Researcher: The target is a ParE-like toxin domain-containing protein of a type II bacterial toxin-antitoxin system, from Bacillales.

Target sequence: MSEYRYKLSSRAKQVLKKIKDKALLRRYQATMWAICERPFEGDPKVGDLGGVFTVGFRYVDGEHRVAYTVVEDGDTEPFVLILLVGTRENFYEELKRIWKGL

Starting minibinder: QERPMSREHERELIRLLAEVLDSGTAEALERFRARVREWERQGLESRSPKFEALIRVAAAQPPDEDGAFELDSKPR

In silico complex, binder last:
Amino acid sequence: MSEYRYKLSSRAKQVLKKIKDKALLRRYQATMWAICERPFEGDPKVGDLGGVFTVGFRYVDGEHRVAYTVVEDGDTEPFVLILLVGTRENFYEELKRIWKGL
Amino acid sequence: QERPMSREHERELIRLLAEVLDSGTAEALERFRARVREWERQGLESRSPKFEALIRVAAAQPPDEDGAFELDSKPR
Repeated sequence: MSEYRYKLSSRAKQVLKKIKDKALLRRYQATMWAICERPFEGDPKVGDLGGVFTVGFRYVDGEHRVAYTVVEDGDTEPFVLILLVGTRENFYEELKRIWKGL
Repeated sequence: QERPMSREHERELIRLLAEVLDSGTAEALERFRARVREWERQGLESRSPKFEALIRVAAAQPPDEDGAFELDSKPR
């Protein structure tokens, strides 16, 4: 059984709260649950985004992505931190601002 | 001279981060930020780029006290 839970960054919550399409919310929910089951099977990013993973899904309006990192130290309960969700435009620029800070 | 953060400091960081993410309150954010400032005054520094990024992520969280928005963080 998966031991991971996810937690949402404020920015990820902000984006998800604006979604009125319940089917899309269910797709995001299913995606985040799948991440928790196999957190290291996402697409590992490199360089400025080292430590970040992404997964994606296609929806009627295009490609959606979920960016996350795994938080663990071996002694505390690990969790998945959902950093950002959304569609492609400016996604990686915003993700870099979140992860690198500026 | 700067000193590296211990494992105990890293565990405390993770615990404070979880509190920020779980509650979203201004109080949790201030506890996190105050602790980071205290460590900076003591000359403590992370050797891990990932923990530096986690500090940035947590410190940048705006307060969010809207408890009405919740998604189930675990299946079933």

Modeller: Every structure and binding effect discussed here is computed, not measured.

Researcher: What does Ser46Pro do? This binder loop serine has no stable contact with the target.

Modeller: It is predicted to be strongly beneficial and is carried forward. Proline makes no stable contact either, so contacts don't explain the gain. Its ring may stiffen the loop in a useful shape.

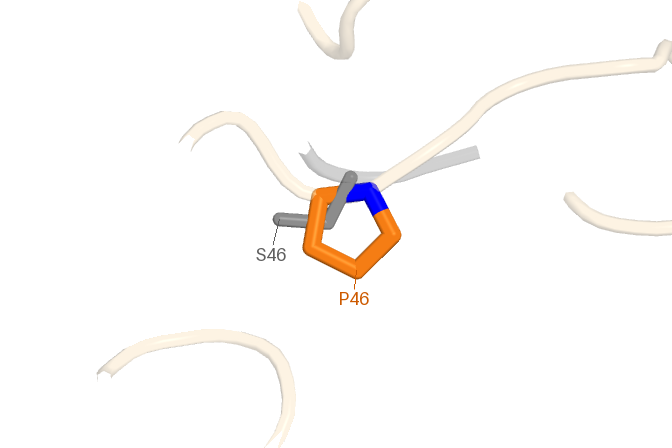
Ser46Pro, with the old side chain gray and the new one orange; target residues, blue in close-ups, are too distant to appear here. These views use one predicted model apiece and draw its polar contacts as dashes; the text goes by what most predictions agree on, which may be fewer bonds.

Researcher: Binder Leu21, in helix 1, rests against target Lys7, Phe79 and Leu81. How does Leu21Ile compare with the best design so far?

Modeller: It is predicted to be neutral, so leucine stays. Isoleucine loses Phe79 but keeps Lys7 and Leu81, suggesting that an equally large hydrophobic side chain suffices.

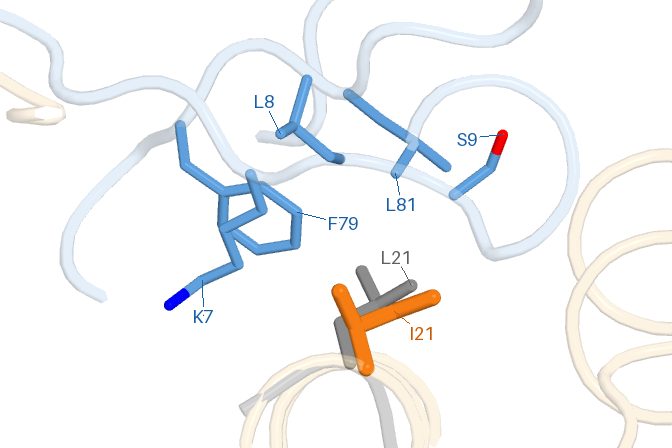
Leu21Ile beside target Lys7, Phe79 and Leu81.

Researcher: What about Lys74Met, in the binder's tail, where lysine lies against target Arg5?

Modeller: The predicted effect is neutral, and it is not kept. Methionine only grazes target Gln29 and Trp33. Binder Arg76 gains contact with Trp33, but binder Asp72 loses backbone hydrogen bonds to Gln29 and Trp33. Those losses may offset any relief from separating like charges.

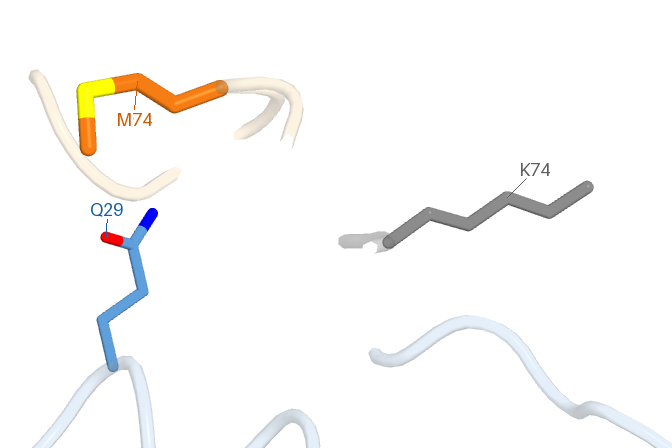
Lys74Met near target Gln29, with the old binder overlaid on the new pose.

Researcher: Binder Phe69 sits in a loop against target Leu8, Lys13, Leu16 and Lys17. What happens with Phe69Tyr?

Modeller: Phenylalanine stays, as the mutation is predicted to be neutral. Tyrosine preserves that packing and adds a hydrogen bond to the Leu16 backbone, which may only repay the cost of taking its hydroxyl out of water.

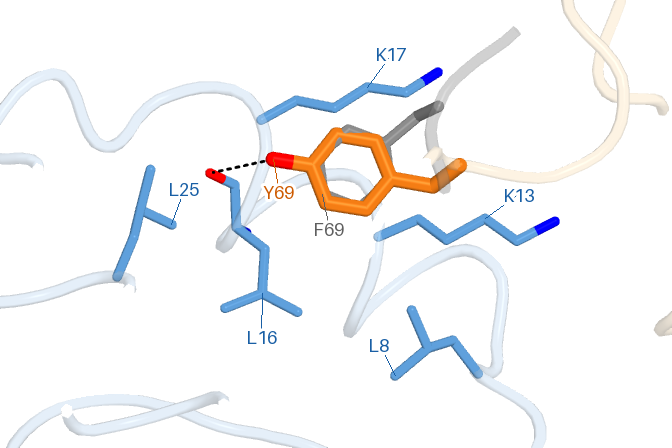
Phe69Tyr among target Leu8, Lys13, Leu16 and Lys17.

Researcher: And Lys50Ser? This lysine in binder helix 3 hydrogen-bonds to the backbone of target Val70 and leans on Trp99.

Modeller: That is predicted to be strongly deleterious and is dropped. Serine merely brushes target Gly50, Gly51 and Trp99. Binder Leu17, Asp22 and Leu54 also lose packing against target Val71, Lys7 and Trp99, respectively. Serine seems too short to reach Val70, and losing that anchor may loosen both helices' fit.

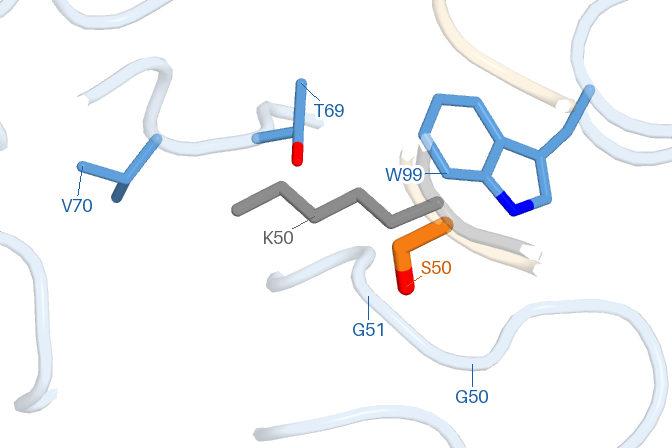
Lys50Ser with target Gly50, Gly51, Val70 and Trp99.

Researcher: Binder Arg11, in helix 1, forms a salt bridge with target Asp75 and touches Thr76. How does Arg11Thr fare?

Modeller: It is predicted to be neutral, leaving arginine in place. Threonine hydrogen-bonds to target Asp73 instead, so one polar interaction with this acidic loop may replace another.

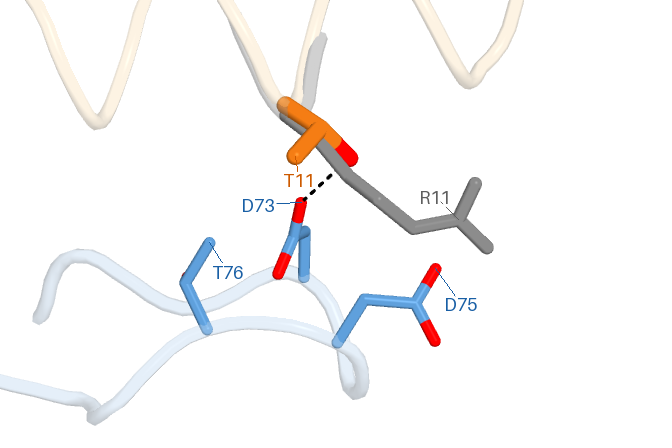
Arg11Thr beside target Asp73, Asp75 and Thr76.

Researcher: What does Leu21Ala do, where the binder's leucine meets target Lys7, Phe79 and Leu81?

Modeller: This variant is predicted to be strongly deleterious and is set aside. Alanine keeps Lys7 and gains a backbone hydrogen bond to target Lys13, but loses Phe79 and Leu81. Binder Asp64 and Phe69 also lose interactions with Lys13. A methyl group probably leaves the hydrophobic patch underfilled.

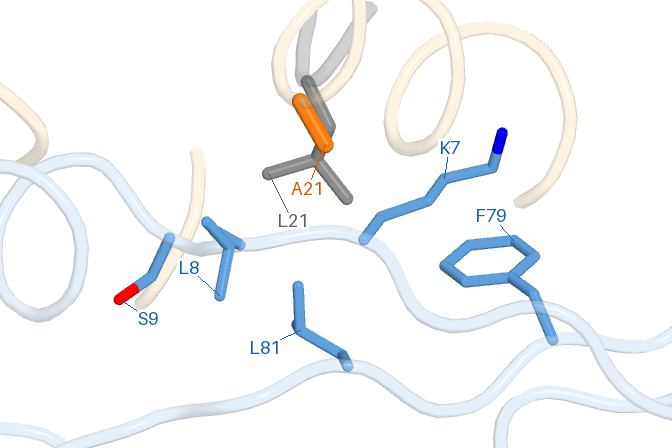
Leu21Ala with target Lys7, Phe79 and Leu81.

Researcher: Lys74Glu reverses the binder's charge next to target Arg5. What follows?

Modeller: A neutral outcome is predicted, so lysine remains. Glutamate skims target Trp33 and forms no salt bridge with Arg5, which may be why the reversal brings nothing.

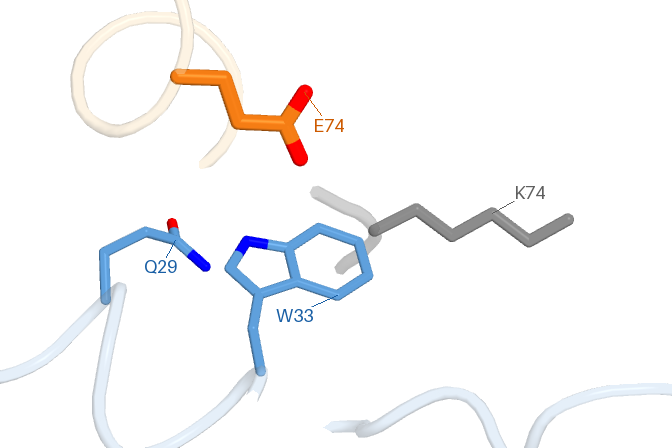
Lys74Glu near target Gln29 and Trp33, with the old binder overlaid on the new pose.

Researcher: And Phe69Gln, replacing the binder ring that contacts target Leu8, Lys13, Leu16 and Lys17?

Modeller: It too is predicted to be neutral and is not adopted. Glutamine has no lasting target contact, and binder Asp64 loses its salt bridge to Lys17, while binder Arg76 meets target Trp33. The ring apparently matters less than its packing suggests.

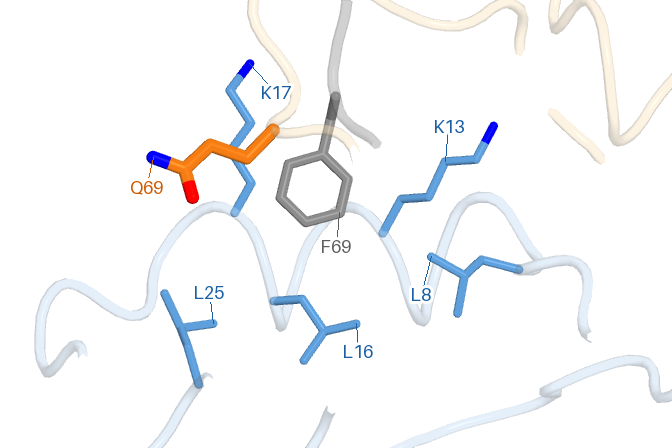
Phe69Gln with target Leu8, Lys13, Leu16 and Lys17.

Researcher: How about Leu21Lys, at the binder position facing target Lys7, Phe79 and Leu81?

Modeller: It is predicted to be strongly deleterious, so leucine is retained. The variant cannot be placed reliably on the target, leaving its contacts uncertain. Plausibly, a positive charge suits neither the hydrophobic patch nor neighbouring Lys7.

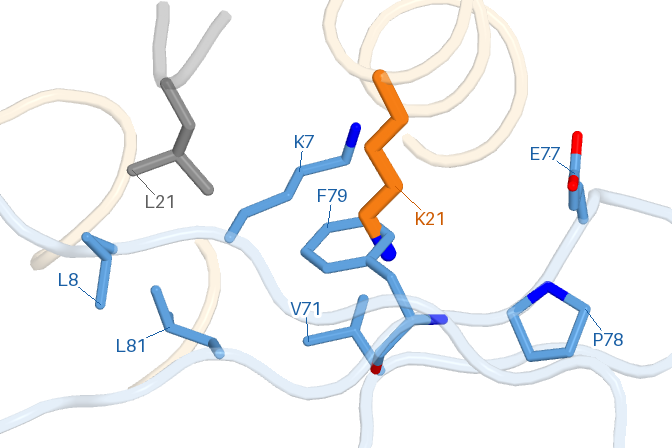
Leu21Lys overlaid on the earlier design's pose, near target Lys7, Val71, Phe79 and Leu81.

Researcher: Binder Ala58, in helix 3, has no persistent target contact. What does Ala58Gly do?

Modeller: It is predicted to be beneficial and joins Ser46Pro in the best design so far. Glycine makes no stable contact, binder Leu17 loses target Val71, and binder Gln61 loses a hydrogen bond to target Ser10. These changes don't explain the gain, though glycine might ease the turn into the following loop.

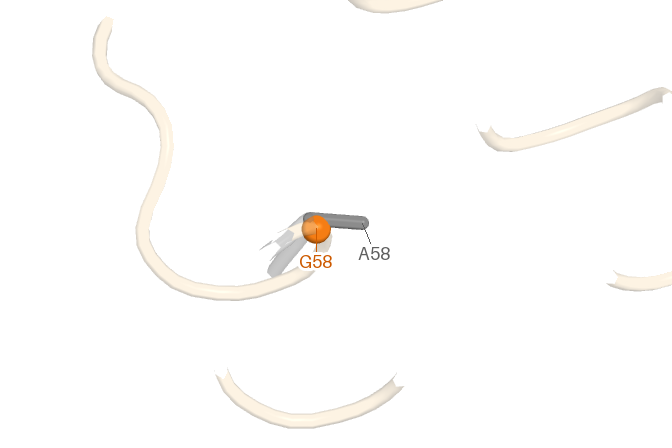
Ala58Gly, with no target residue near enough to draw.

Researcher: And Glu2Arg, in the binder's opening loop, where glutamate has no regular target partner?

Modeller: The mutation is predicted to be neutral and is left out. Arginine finds no partner either, so charge here probably matters little.

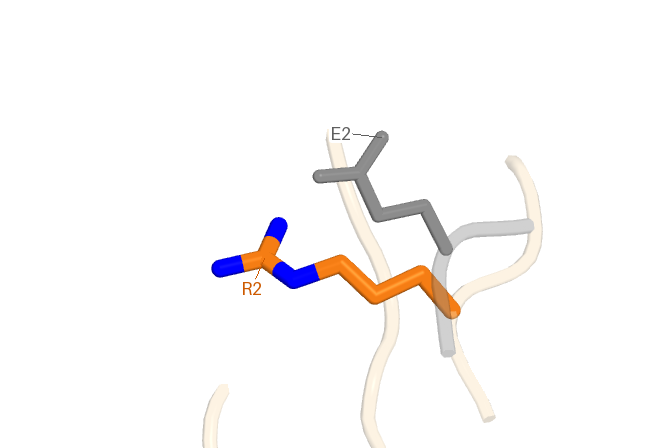
Glu2Arg, with no target residue within drawing range.

Researcher: Pro75 in the binder's tail lies against target Trp33. What comes of Pro75Arg?

Modeller: Its effect is predicted to be neutral, and proline stays. Arginine keeps Trp33 and adds a salt bridge to target Glu37, while binder Asp72 stops packing against Trp33. The gain and loss may cancel.

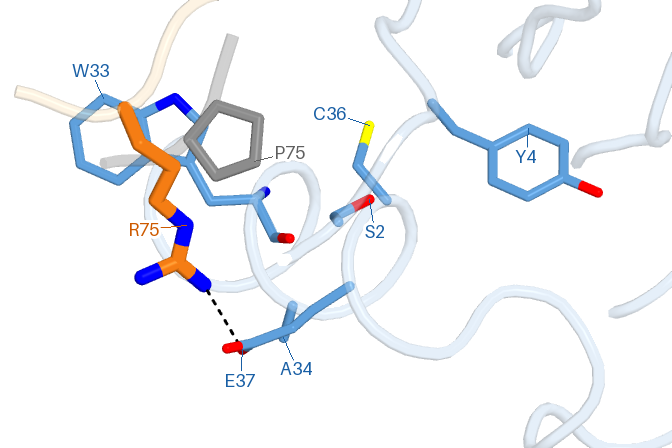
Pro75Arg beside target Trp33 and Glu37.

Researcher: Binder Phe69 now touches target Lys13, Leu16 and Lys17. What about Phe69Trp?

Modeller: That is predicted to be neutral and is not taken forward. Tryptophan keeps those neighbours and reaches target Leu8. Binder Ser73 gains a hydrogen bond to the target's Tyr6 backbone, while binder Asp72 loses one to target Gln29. Given the tyrosine and glutamine variants, packing at position 69 seems to have little influence.

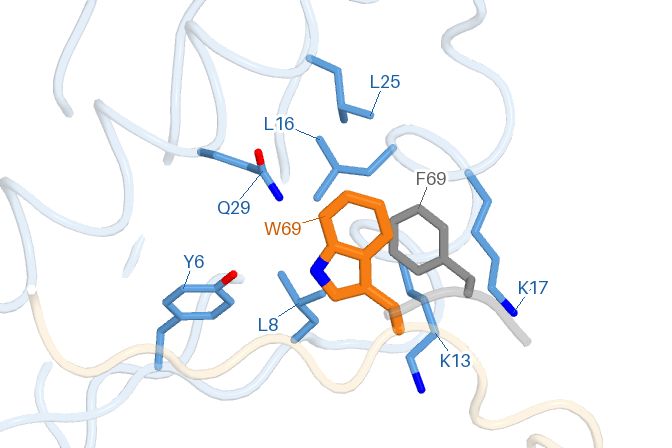
Phe69Trp among target Leu8, Lys13, Leu16 and Lys17.

Researcher: How does Lys74Ser fare, replacing the binder lysine beside the positive target Arg5?

Modeller: It is predicted to be neutral, so lysine is kept. Serine makes a backbone hydrogen bond to target Trp33, while binder Pro75 loses its packing there. The tail appears to trade contacts at little cost.

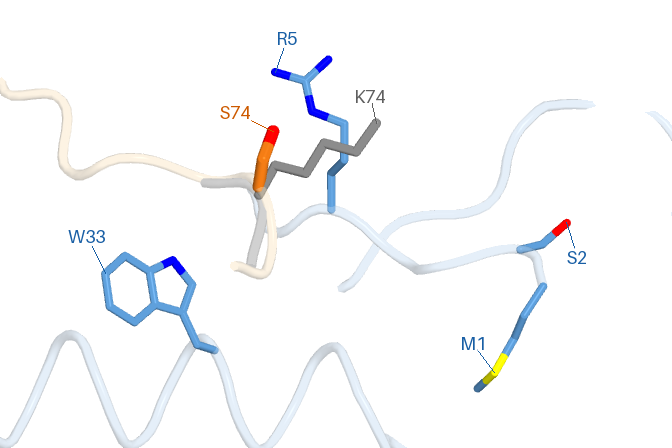
Lys74Ser near target Arg5 and Trp33.

Researcher: Asp64, in a binder loop, forms a salt bridge with target Lys13. What does Asp64Ala do?

Modeller: The variant is predicted to be neutral, and aspartate remains. Alanine has no stable target contact, while binder Arg11 picks up target Thr76. The bridge probably contributes little, as is common where water competes for the charges.

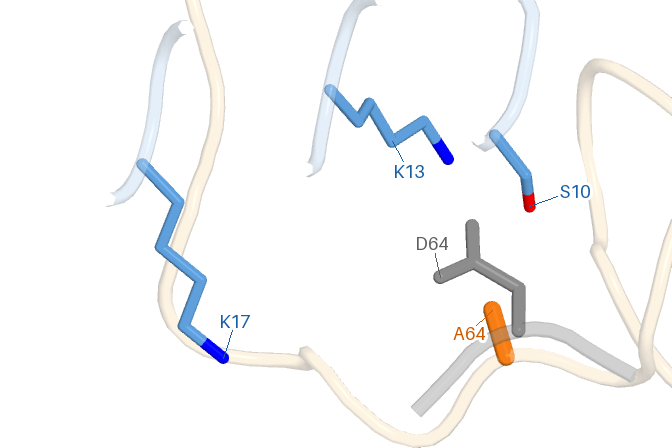
Asp64Ala with target Ser10, Lys13 and Lys17.

Researcher: Which design ranks best overall?

Modeller: Ser46Pro+Ala58Gly, a combination predicted to be strongly beneficial relative to the start, with a confidently modelled interface.

Its sequence: QERPMSREHERELIRLLAEVLDSGTAEALERFRARVREWERQGLEPRSPKFEALIRVGAAQPPDEDGAFELDSKPR

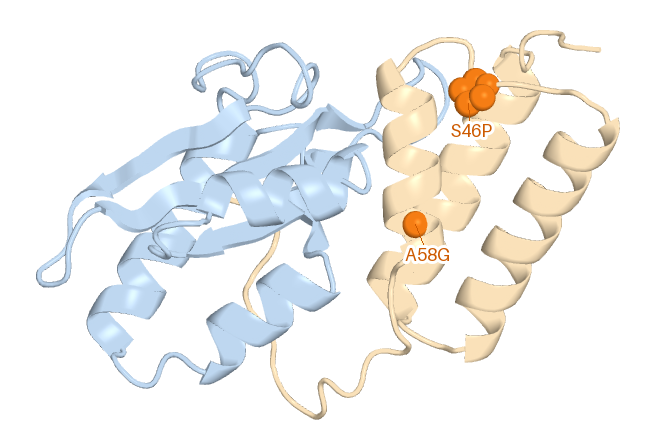
The final complex, with the target pale blue, the binder pale orange and Ser46Pro+Ala58Gly as orange spheres.

Researcher: What does this target want from a binder?

Modeller: The predictions favor a bulky hydrophobic residue at binder position 21, leucine or isoleucine, against the target strands bearing Lys7 and Leu81. They also favor lysine at binder position 50, long enough to reach the target's Val70 backbone while lying against Trp99. Away from direct contact, they prefer proline at 46 and glycine at 58, possibly for backbone shape.

Binder Ile14, Leu17 and Ala18 cover the target's Val71 and Phe79 region, and binder Ala53, Leu54 and Val57 gather around target Trp99, although no variant tests these positions. The substitutions at binder positions 2, 11, 64, 69, 74 and 75 make little predicted difference, even when they add a hydrogen bond or salt bridge. What the predictions disfavor is a tiny or positively charged side chain at 21, or shortening Lys50 to serine.